# Mutating a minibinder against an Agromyces DUF7882 protein

The target, a DUF7882 domain-containing protein from Agromyces (possibly one domain of it): MGTLHVGRITRIDLPDIVLAHVHAVVIAKLRIHEPVLVGWISPEGHRDEVLVHPTMPVVVNYDADDRIGLVRDWLERLMRSANGVGGLQLTPEAIEELAAIGGTRVDAGAPAPAS

The starting design, a 94-residue minibinder: GPEQFAKFIEGVLLYIVAGADFDSDAGIDRILDAYVPYYDVSPEEREQTREILQTLRDYRDGRKSDDDLAEVVRFLRRHGVADGVIVLIINHLN

This is the structural model for those sequences.
Amino acid sequence: MGTLHVGRITRIDLPDIVLAHVHAVVIAKLRIHEPVLVGWISPEGHRDEVLVHPTMPVVVNYDADDRIGLVRDWLERLMRSANGVGGLQLTPEAIEELAAIGGTRVDAGAPAPAS
Amino acid sequence: GPEQFAKFIEGVLLYIVAGADFDSDAGIDRILDAYVPYYDVSPEEREQTREILQTLRDYRDGRKSDDDLAEVVRFLRRHGVADGVIVLIINHLN
């Protein structure tokens, strides 16, 4: 389990593979000056949301030291959600689904030329 | 057609994400020319893509800003480039 930190007090615990993909999407949004709404269920069972503004610090801490590869299909799904009115909803069900997608083949969309 | 142009751009960007060297204009031209035979893209569309790659290189190298990156992303979205590819290229350059 790793942690996404937003601002000074927001902490969201995520499996490392999910954290890597969520962080990649948040970085992409903030780099192009777009805020991103992030929702989750707190440990107390509350529905919490934060609108992540480009001026806010975003920090990630991973549990494992291993490099984590990004999967195109997961990024596509997460970015589509981030661009929508509901934002990134990191419910336990969504986290479980994303973590279970491991092994999905990446669709490049075009043949790679021979090197 | 518009779908072919989007697929051409996606192929080029994914090749860069996979580690293709685009440090020089000659390197950029090699990447573009590797993909042109597979897509129905005009010389104008090739040149637009070339300018995008030059901007992305300059962004990676610190000669261009997040504003320049945002302009590239608006172009990619306008032409139907998949969001997953956009996320991958931004993270590759970061």
């Amino acid at each position: 389990m790793g942690t996404l930190h937003v601002g000074r007090i927001t902490r969201i615990d995520l499996p490392d593979i999910v954290l890597a993909h969520v962080h990649a999407v948040v970085i992409a949004k903030l780099r192009i000056h777009e805020p991103v709404l992030v929702g989750w269920i707190s440990p107390e069972g509350h529905r919490d949301e934060v609108l992540v503004h480009p001026t806010m610090p975003v920090v990630v801490n991973y549990d494992a030291d291993d490099r984590i590869g990004l999967v195109r299909d997961w990024l596509e799904r997460l970015m589509r959600s981030a661009n929508g009115v509901g934002g990134l909803q990191l419910t336990p069900e969504a986290i479980e689904e994303l973590a279970a997608i491991g092994g999905t083949r990446v669709d490049a969309g075009a043949p790679a030329p021979a090197s | 057609g518009p779908e072919q142009f989007a697929k051409f751009i996606e192929g080029v960007l994914l090749y860069i994400v996979a580690g293709a060297d685009f440090d020089s204009d000659a390197g950029i031209d090699r990447i573009l020319d590797a993909y042109v035979p597979y897509y129905d893209v005009s010389p104008e569309e090739r040149e637009q893509t070339r300018e995008i790659l030059q901007t992305l290189r300059d962004y990676r190298d610190g000669r261009k800003s997040d504003d320049d990156l945002a302009e590239v992303v608006r172009f990619l979205r306008r032409h139907g480039v998949a969001d997953g590819v956009i996320v991958l290229i931004i993270n590759h350059l970061n």

The site centres on two helical stretches of the target, A24 to I32 and R72 to N83. They offer a hydrophobic patch (A24, V25, A28, L75, M79) bordered by charged residues (R31, E34, R72, E76). The binder meets them mainly with helices 4 and 5, while helices 1 and 2 reach the target's C-terminal tail. Mutations always refer to the binder.

All structures and outcomes here come from computation, and none has been measured in a laboratory.

## Design 1: G11A+Y59I+D66N

Against the starting design, the predicted effect of G11A+Y59I+D66N is positive. In helix 4, binder D66 only grazes target R31 and H33, whereas N66 lies against R31 and hydrogen bonds to it. Binder L69 also gains contact with R31, while I90 loses it. A11 and I59 contribute little direct contact, so the new amide is a plausible cause, though it is not isolated. All three mutations carry forward as the running best.

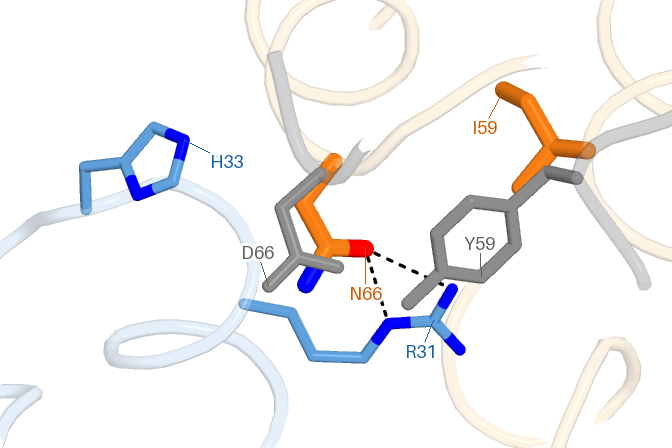
D66N and Y59I near target R31 and H33, with old side chains gray, new ones orange and target residues blue. In every panel, a dashed line is a polar contact in that particular model; some don't hold up in repeat predictions, and the text doesn't count them.

## Design 2: Y35F+N66R+L88E

Y35F+N66R+L88E is predicted to be strongly deleterious, and the binder can no longer be placed reliably. Binder L88, in helix 5, normally rests against target L70, R72 and L75, so glutamate would put a charge beside two leucines. N66R also swaps the hydrogen-bond partner of target R31 for a like charge. Either could outweigh the change at Y35, which only brushes target P113.

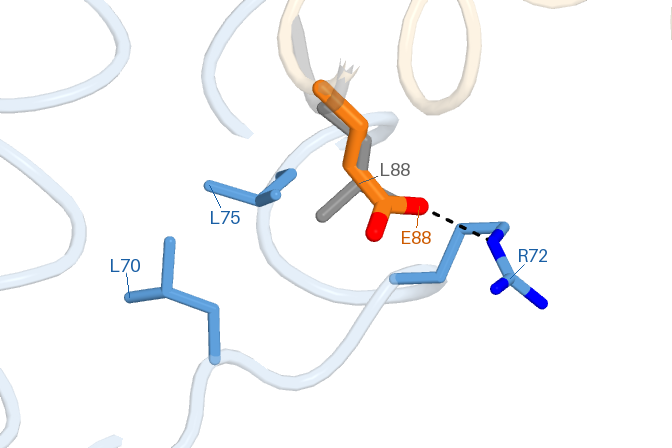
L88E with target L70, R72 and L75.

## Design 3: E10Y+L88Y+I90Y

E10Y+L88Y+I90Y has a large negative predicted effect. The binding mode becomes uncertain, so only the old contacts offer clues. Binder E10 gives up its salt bridge to target R72. L88 and I90, the latter sitting on target A28, become bulky aromatics that may not fit between the helices.

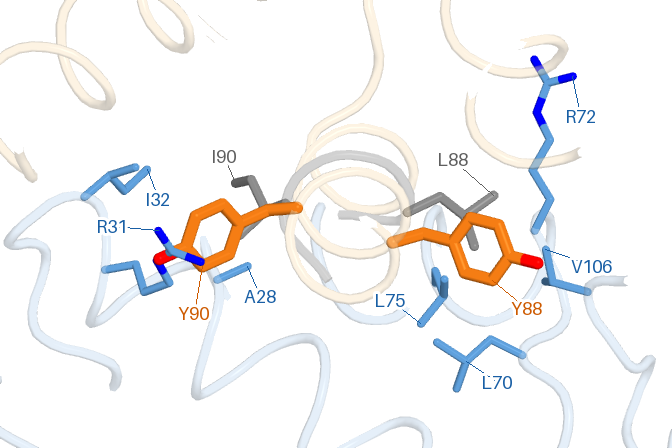
L88Y and I90Y laid onto the earlier pose, near target A28, R31, L70 and L75.

## Design 4: Y38L+L69V+D83E

Y38L+L69V+D83E is predicted to be neutral. Binder E83 keeps the aspartate's backbone hydrogen bond to target E76, its contact with M79 and its hydrogen bond to N83, without the close like-charge approach to E76. Binder V69 still touches target R31 but no longer reaches I32. L38 shifts from target S115 to P113 and A114, and nearby residues gain tail contacts. Gains and losses may cancel, and the running best stays.

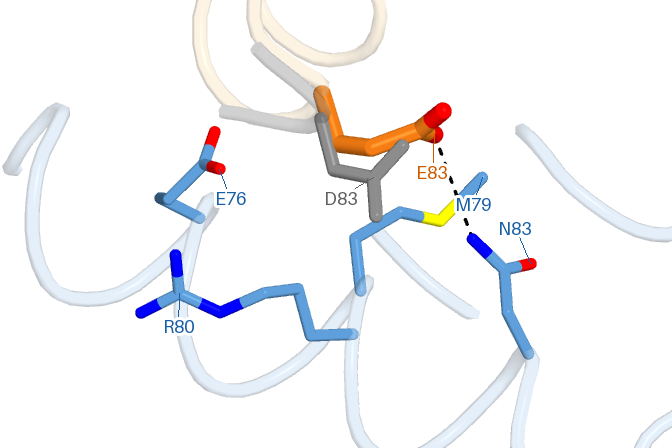
D83E with target E76, M79, R80 and N83.

## Design 5: D83F+V87I+N94E

For D83F+V87I+N94E, the prediction is strongly negative. Binder V87 nestles among target A24, V25, A28, L75 and M79, but isoleucine loses V25 and A28 despite being larger, which suggests a tight fit. F83 spreads over target E76, M79 and R80 at the cost of the hydrogen bond to N83. Binder E94 loses the hydrogen bond to target R31, although its charge looks complementary.

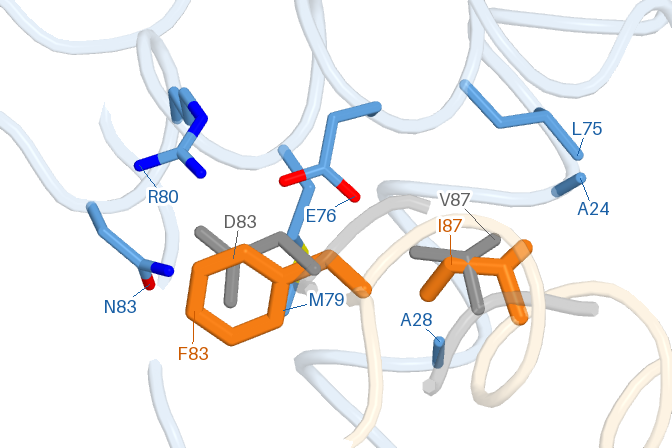
V87I and D83F with target A24, A28, L75, M79 and N83.

## Design 6: A34I+L69I+G84D

A34I+L69I+G84D comes out strongly deleterious in the prediction, with no dependable placement. Binder G84 sits close enough to target E76 for a backbone hydrogen bond, so aspartate could bring both crowding and repulsion. The isoleucines also reshape existing contacts, at binder 34 with target P113 and at binder 69 with target R31 and I32.

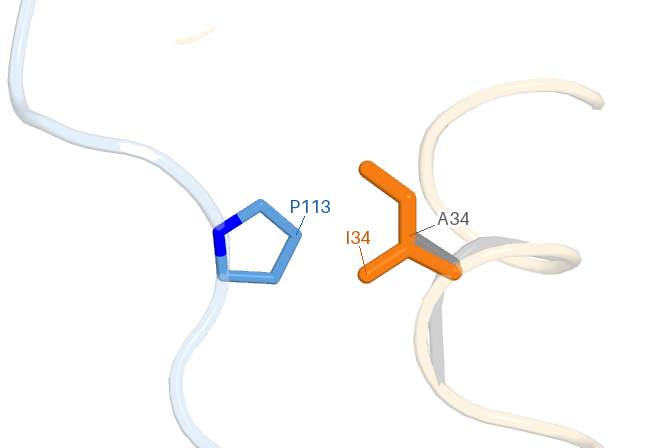
A34I laid onto the earlier pose, beside target P113.

## Design 7: V17S+G19F+A34E

The predicted effect of V17S+G19F+A34E is neutral. Binder positions 17 and 19 have no lasting target contact before or after. Glutamate at binder 34 drops the contact with target P113, while binder L14 settles against target R72. That particular tail contact appears dispensable. The running best is unchanged.

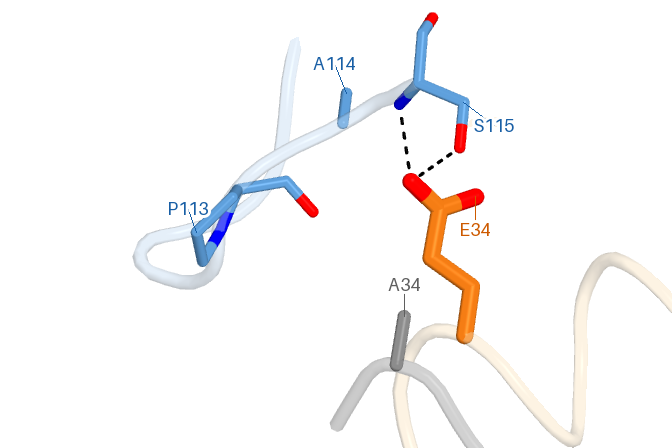
A34E near target P113, A114 and S115.

## Design 8: V73Y+V85R+V87Y

V73Y+V85R+V87Y is predicted to be highly deleterious, and no convincing complex forms. Three interface valines grow at once. Tyrosine probably overfills the hydrophobic patch at binder 87 and may crowd target I32 at binder 73. Binder V85 lies against target R72, where another arginine could be repelled.

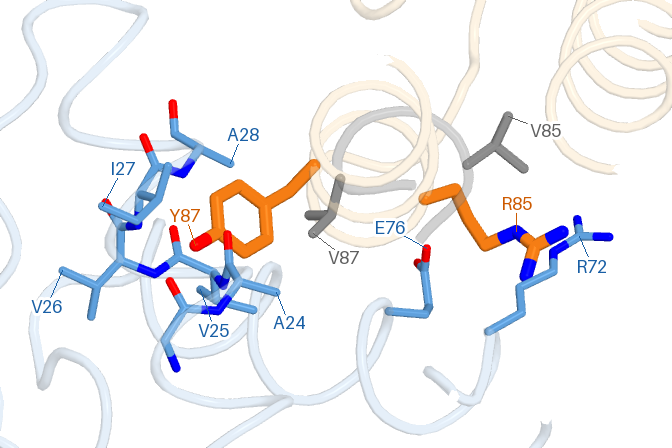
V87Y and V85R laid onto the earlier pose, near target A24, V25, A28 and R72.

## Design 9: A18S+A82L+V87H

With A18S+A82L+V87H, the predicted effect is sharply negative and the pose unreliable. Binder A18 has no regular target contact, and A82 only skims target R72 and E76. The likeliest culprit is therefore V87H, which puts a polar ring where valine meets target alanines, V25, L75 and M79.

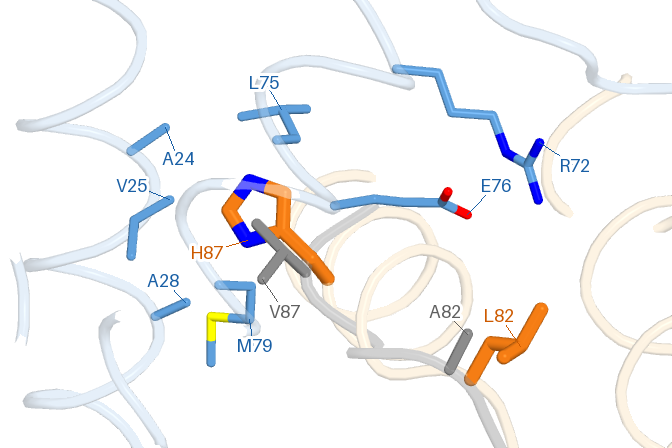
V87H and A82L with target A24, V25, A28, R72 and E76.

## Design 10: Y35F+N66I+L69Y

Y35F+N66I+L69Y produces a large negative predicted effect, leaving the binder without a clear position. Isoleucine at binder 66 cannot make the side-chain hydrogen bond to target R31, and tyrosine at 69 may be too large for the space by target R31 and I32. Y35F removes just a hydroxyl near target P113, but both designs containing it also alter N66, so its own effect is unknown.

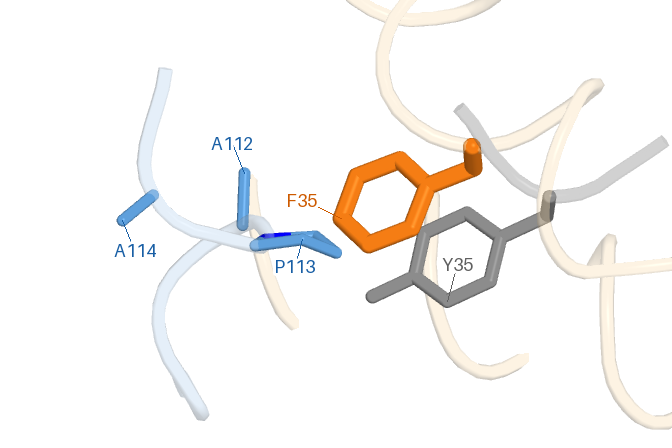
Y35F near target A112, P113 and A114.

## Design 11: Y15M+Y38L+A82T

Y15M+Y38L+A82T is predicted to make no appreciable difference. Binder T82 adds a hydrogen bond to target R72 and touches E76. L38 again meets target P113 and A114, while M15 moves from target A112 and P113 to A110. However, hydrogen bonds are lost from binder R77 to target N83 and from binder D83 to target E76. This looks like an even trade, and nothing carries forward.

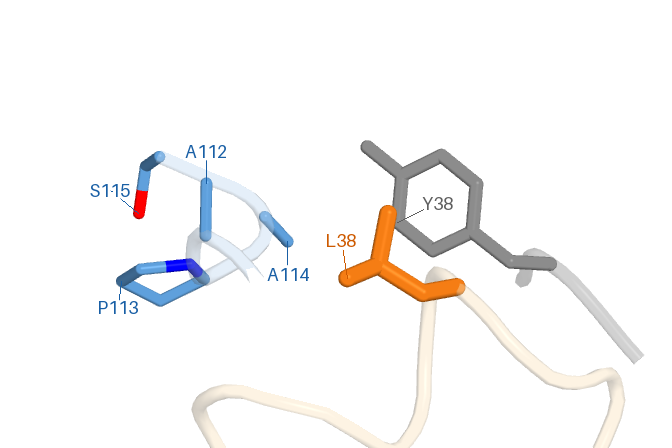
Y38L beside the target's tail, A112 to S115.

## Design 12: L14N+D33E+G84A

L14N+D33E+G84A is predicted to be beneficial. Binder L14 hardly reaches target R72, but N14 hydrogen bonds to it. A84 keeps the backbone hydrogen bond to target E76 and now rests against R72 and E76. Its methyl plausibly fills a small gap, and alanine generally stabilizes a helix better than glycine. Binder I90 regains target R31, while binder E33 stays out of steady contact. The credit cannot be divided, and all three mutations join the running best.

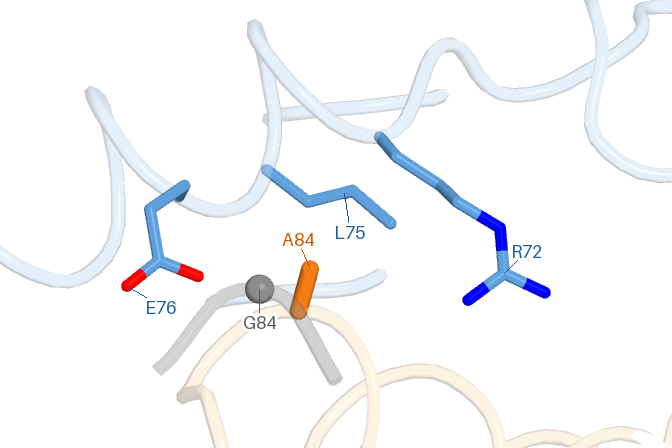
G84A with target R72, L75 and E76.

## Design 13: A70W+V85W+V87E

Against the updated running best, A70W+V85W+V87E has a strongly negative predicted effect, with no trustworthy pose. Glutamate at binder 87 would bury a charge in the hydrophobic patch. The tryptophans add considerable bulk where binder A70 meets target I32 and binder V85 just reaches target R72.

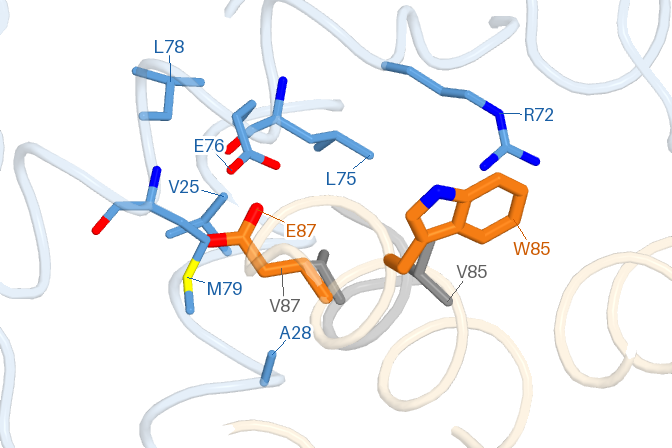
V87E and V85W laid onto the earlier pose, near target V25, A28, R72, L75 and M79.

## Design 14: L69F+A84V+L88H

The prediction for L69F+A84V+L88H is severely deleterious, and the placement is again uncertain. Binder A84 already touches target R72 and E76, so branched valine may exceed the available room. Histidine replaces binder L88 amid target L70, R72, L75 and V106, a largely nonpolar setting. L69F once more puts a ring beside target R31 and I32.

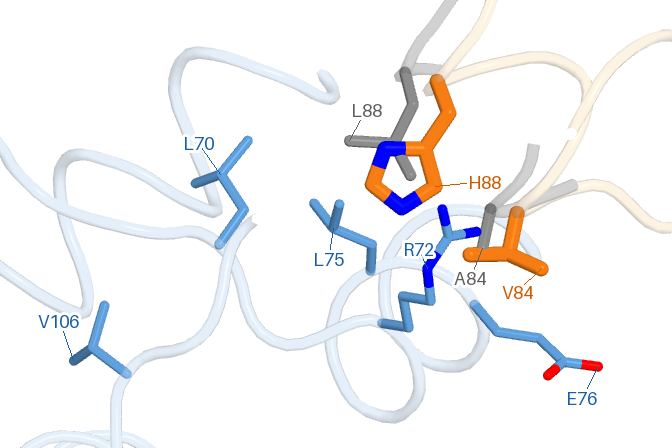
A84V and L88H with target L70, R72, L75, E76 and V106.

## Design 15: V87A+L88S+I90V

V87A+L88S+I90V is predicted to be strongly deleterious, with no well-defined complex. All three helix 5 side chains shrink, probably leaving gaps over the target surface from A28 across L75 to L70. Together with the larger substitutions, this suggests that the helix needs a close match in shape as well as hydrophobicity.

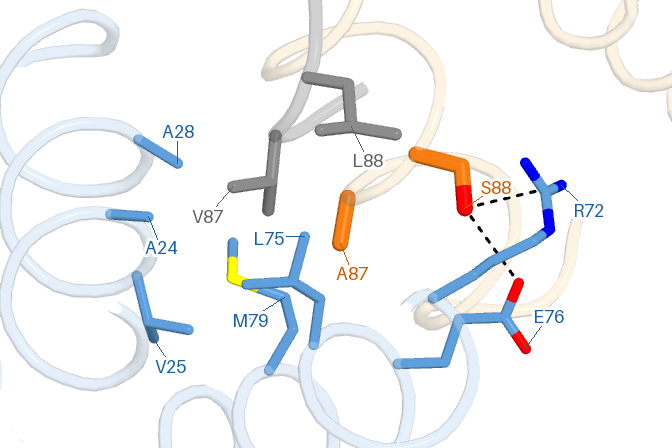
V87A and L88S with target A24, V25, A28, L75 and M79.

## Design 16: N66Q+A70Y+R77V

The predicted effect of N66Q+A70Y+R77V is large and negative. Binder Q66 touches target R31 and H33 but lacks the hydrogen bond to R31, so amide length may matter. Y70 contacts target I32, as alanine already does. V77 loses the arginine's salt bridge to target E34 and hydrogen bond to target N83. These polar losses apparently outweigh removing a positive charge near target K29.

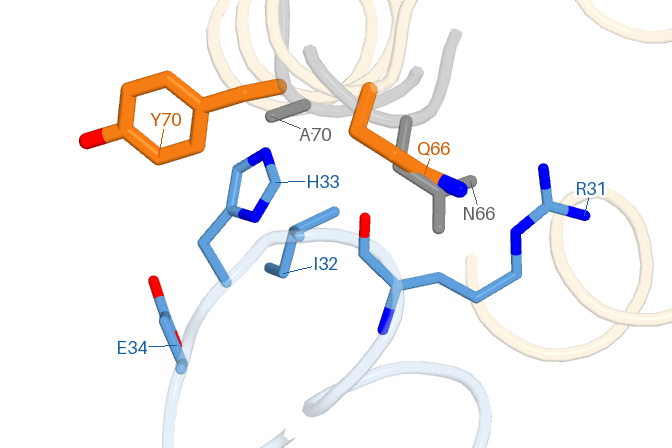
N66Q and A70Y with target R31, I32, H33 and E34.

## Design 17: A34D+V85A+I90F

A34D+V85A+I90F also has a strongly negative predicted effect. Binder F90 keeps target A28 and R31 and adds I32, but its neighbours lose out: L69 leaves target I32, V87 leaves target A28, and N91 loses its hydrogen bond to the target A24 backbone. New contacts from binder D83 to target N83 and binder N91 to target L70 do not compensate. The ring may wedge the helices apart. Binder A85 remains marginal, and D34 loses target P113, a loss tolerated in design 7.

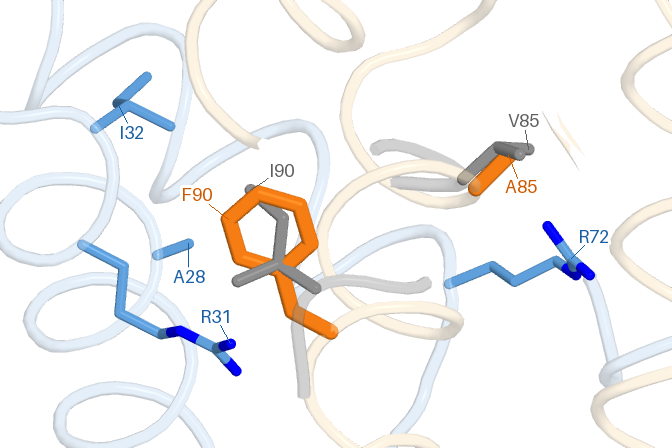
I90F and V85A with target A28, R31, I32 and R72.

## Design 18: A11L+L69E+I90K

A11L+L69E+I90K is predicted to be very deleterious, and the binder finds no reliable pose. Binder L69 and I90 cover target A28, I32 and the side of R31. Charged replacements probably spoil that nonpolar cover, with lysine also facing the positive R31. Position 11 has no steady target contact to judge by.

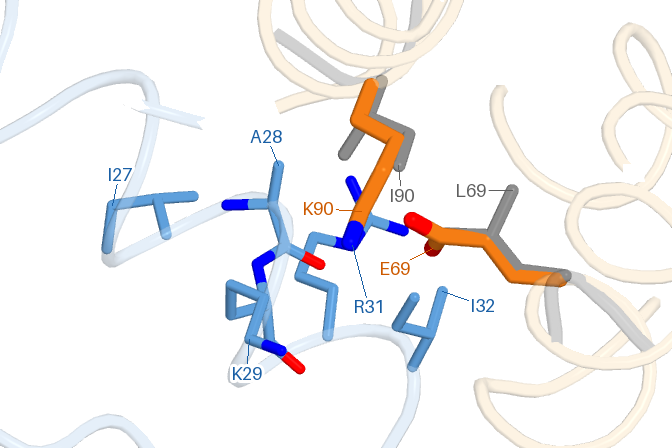
I90K and L69E laid onto the earlier pose, near target A28, R31 and I32.

## Design 19: N14K+L69D+N94W

N14K+L69D+N94W gives a steeply negative prediction and an uncertain placement. Lysine replaces binder N14's hydrogen bond to target R72 with a like charge, and tryptophan removes the amide that binder N94 offers target R31. Aspartate at binder 69 might seem to suit R31, but it is a poor partner for target I32.

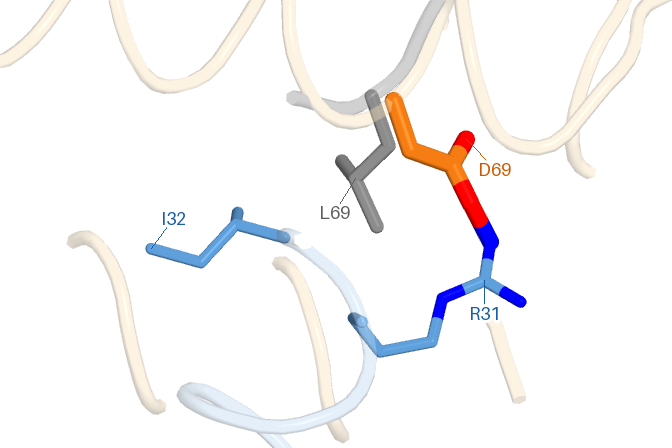
L69D with target R31 and I32.

## What the predictions favor

The best overall is design 12, carrying G11A+L14N+D33E+Y59I+D66N+G84A. It is predicted to be far better than the start, with a confidently modelled interface.

The final sequence: GPEQFAKFIEAVLNYIVAGADFDSDAGIDRILEAYVPYYDVSPEEREQTREILQTLRDIRDGRKSNDDLAEVVRFLRRHGVADAVIVLIINHLN

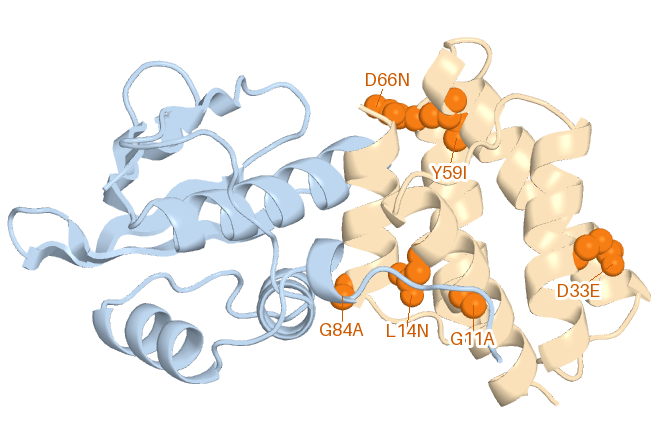
The final complex, with the target pale blue, the binder pale orange and side chains that differ from the start as orange spheres.

Because mutations come in threes, the preferences at individual positions are inferences. The predictions favor a closely fitted aliphatic core on binder helix 5: V87 in the target's A24, V25, A28, L75 and M79 patch, L88 against target L70, L75 and V106, and I90 over target A28 and R31. Every design altering one of these fares much worse. Binder 84 suits alanine, with valine and aspartate appearing only in strongly negative designs. On helix 4, binder L69, A70 and V73 cover target I32, and valine is the only replacement at 69 seen in a neutral design.

Around that core, the predictions favor well-placed polar groups. Binder N14 bonds to target R72, N66 and N94 to target R31, D67 to target H33, and N91 to the target A24 backbone. Binder R77 pairs with target E34 and N83, and binder 83 accommodates either aspartate or glutamate. Contacts with the target's tail can be rearranged with little predicted effect.

The changes to avoid are aromatic rings, charges or smaller side chains at the helix 5 core positions, bulk beside target I32, positive charges facing target R31 or R72, and the loss of hydrogen bonds around the rim.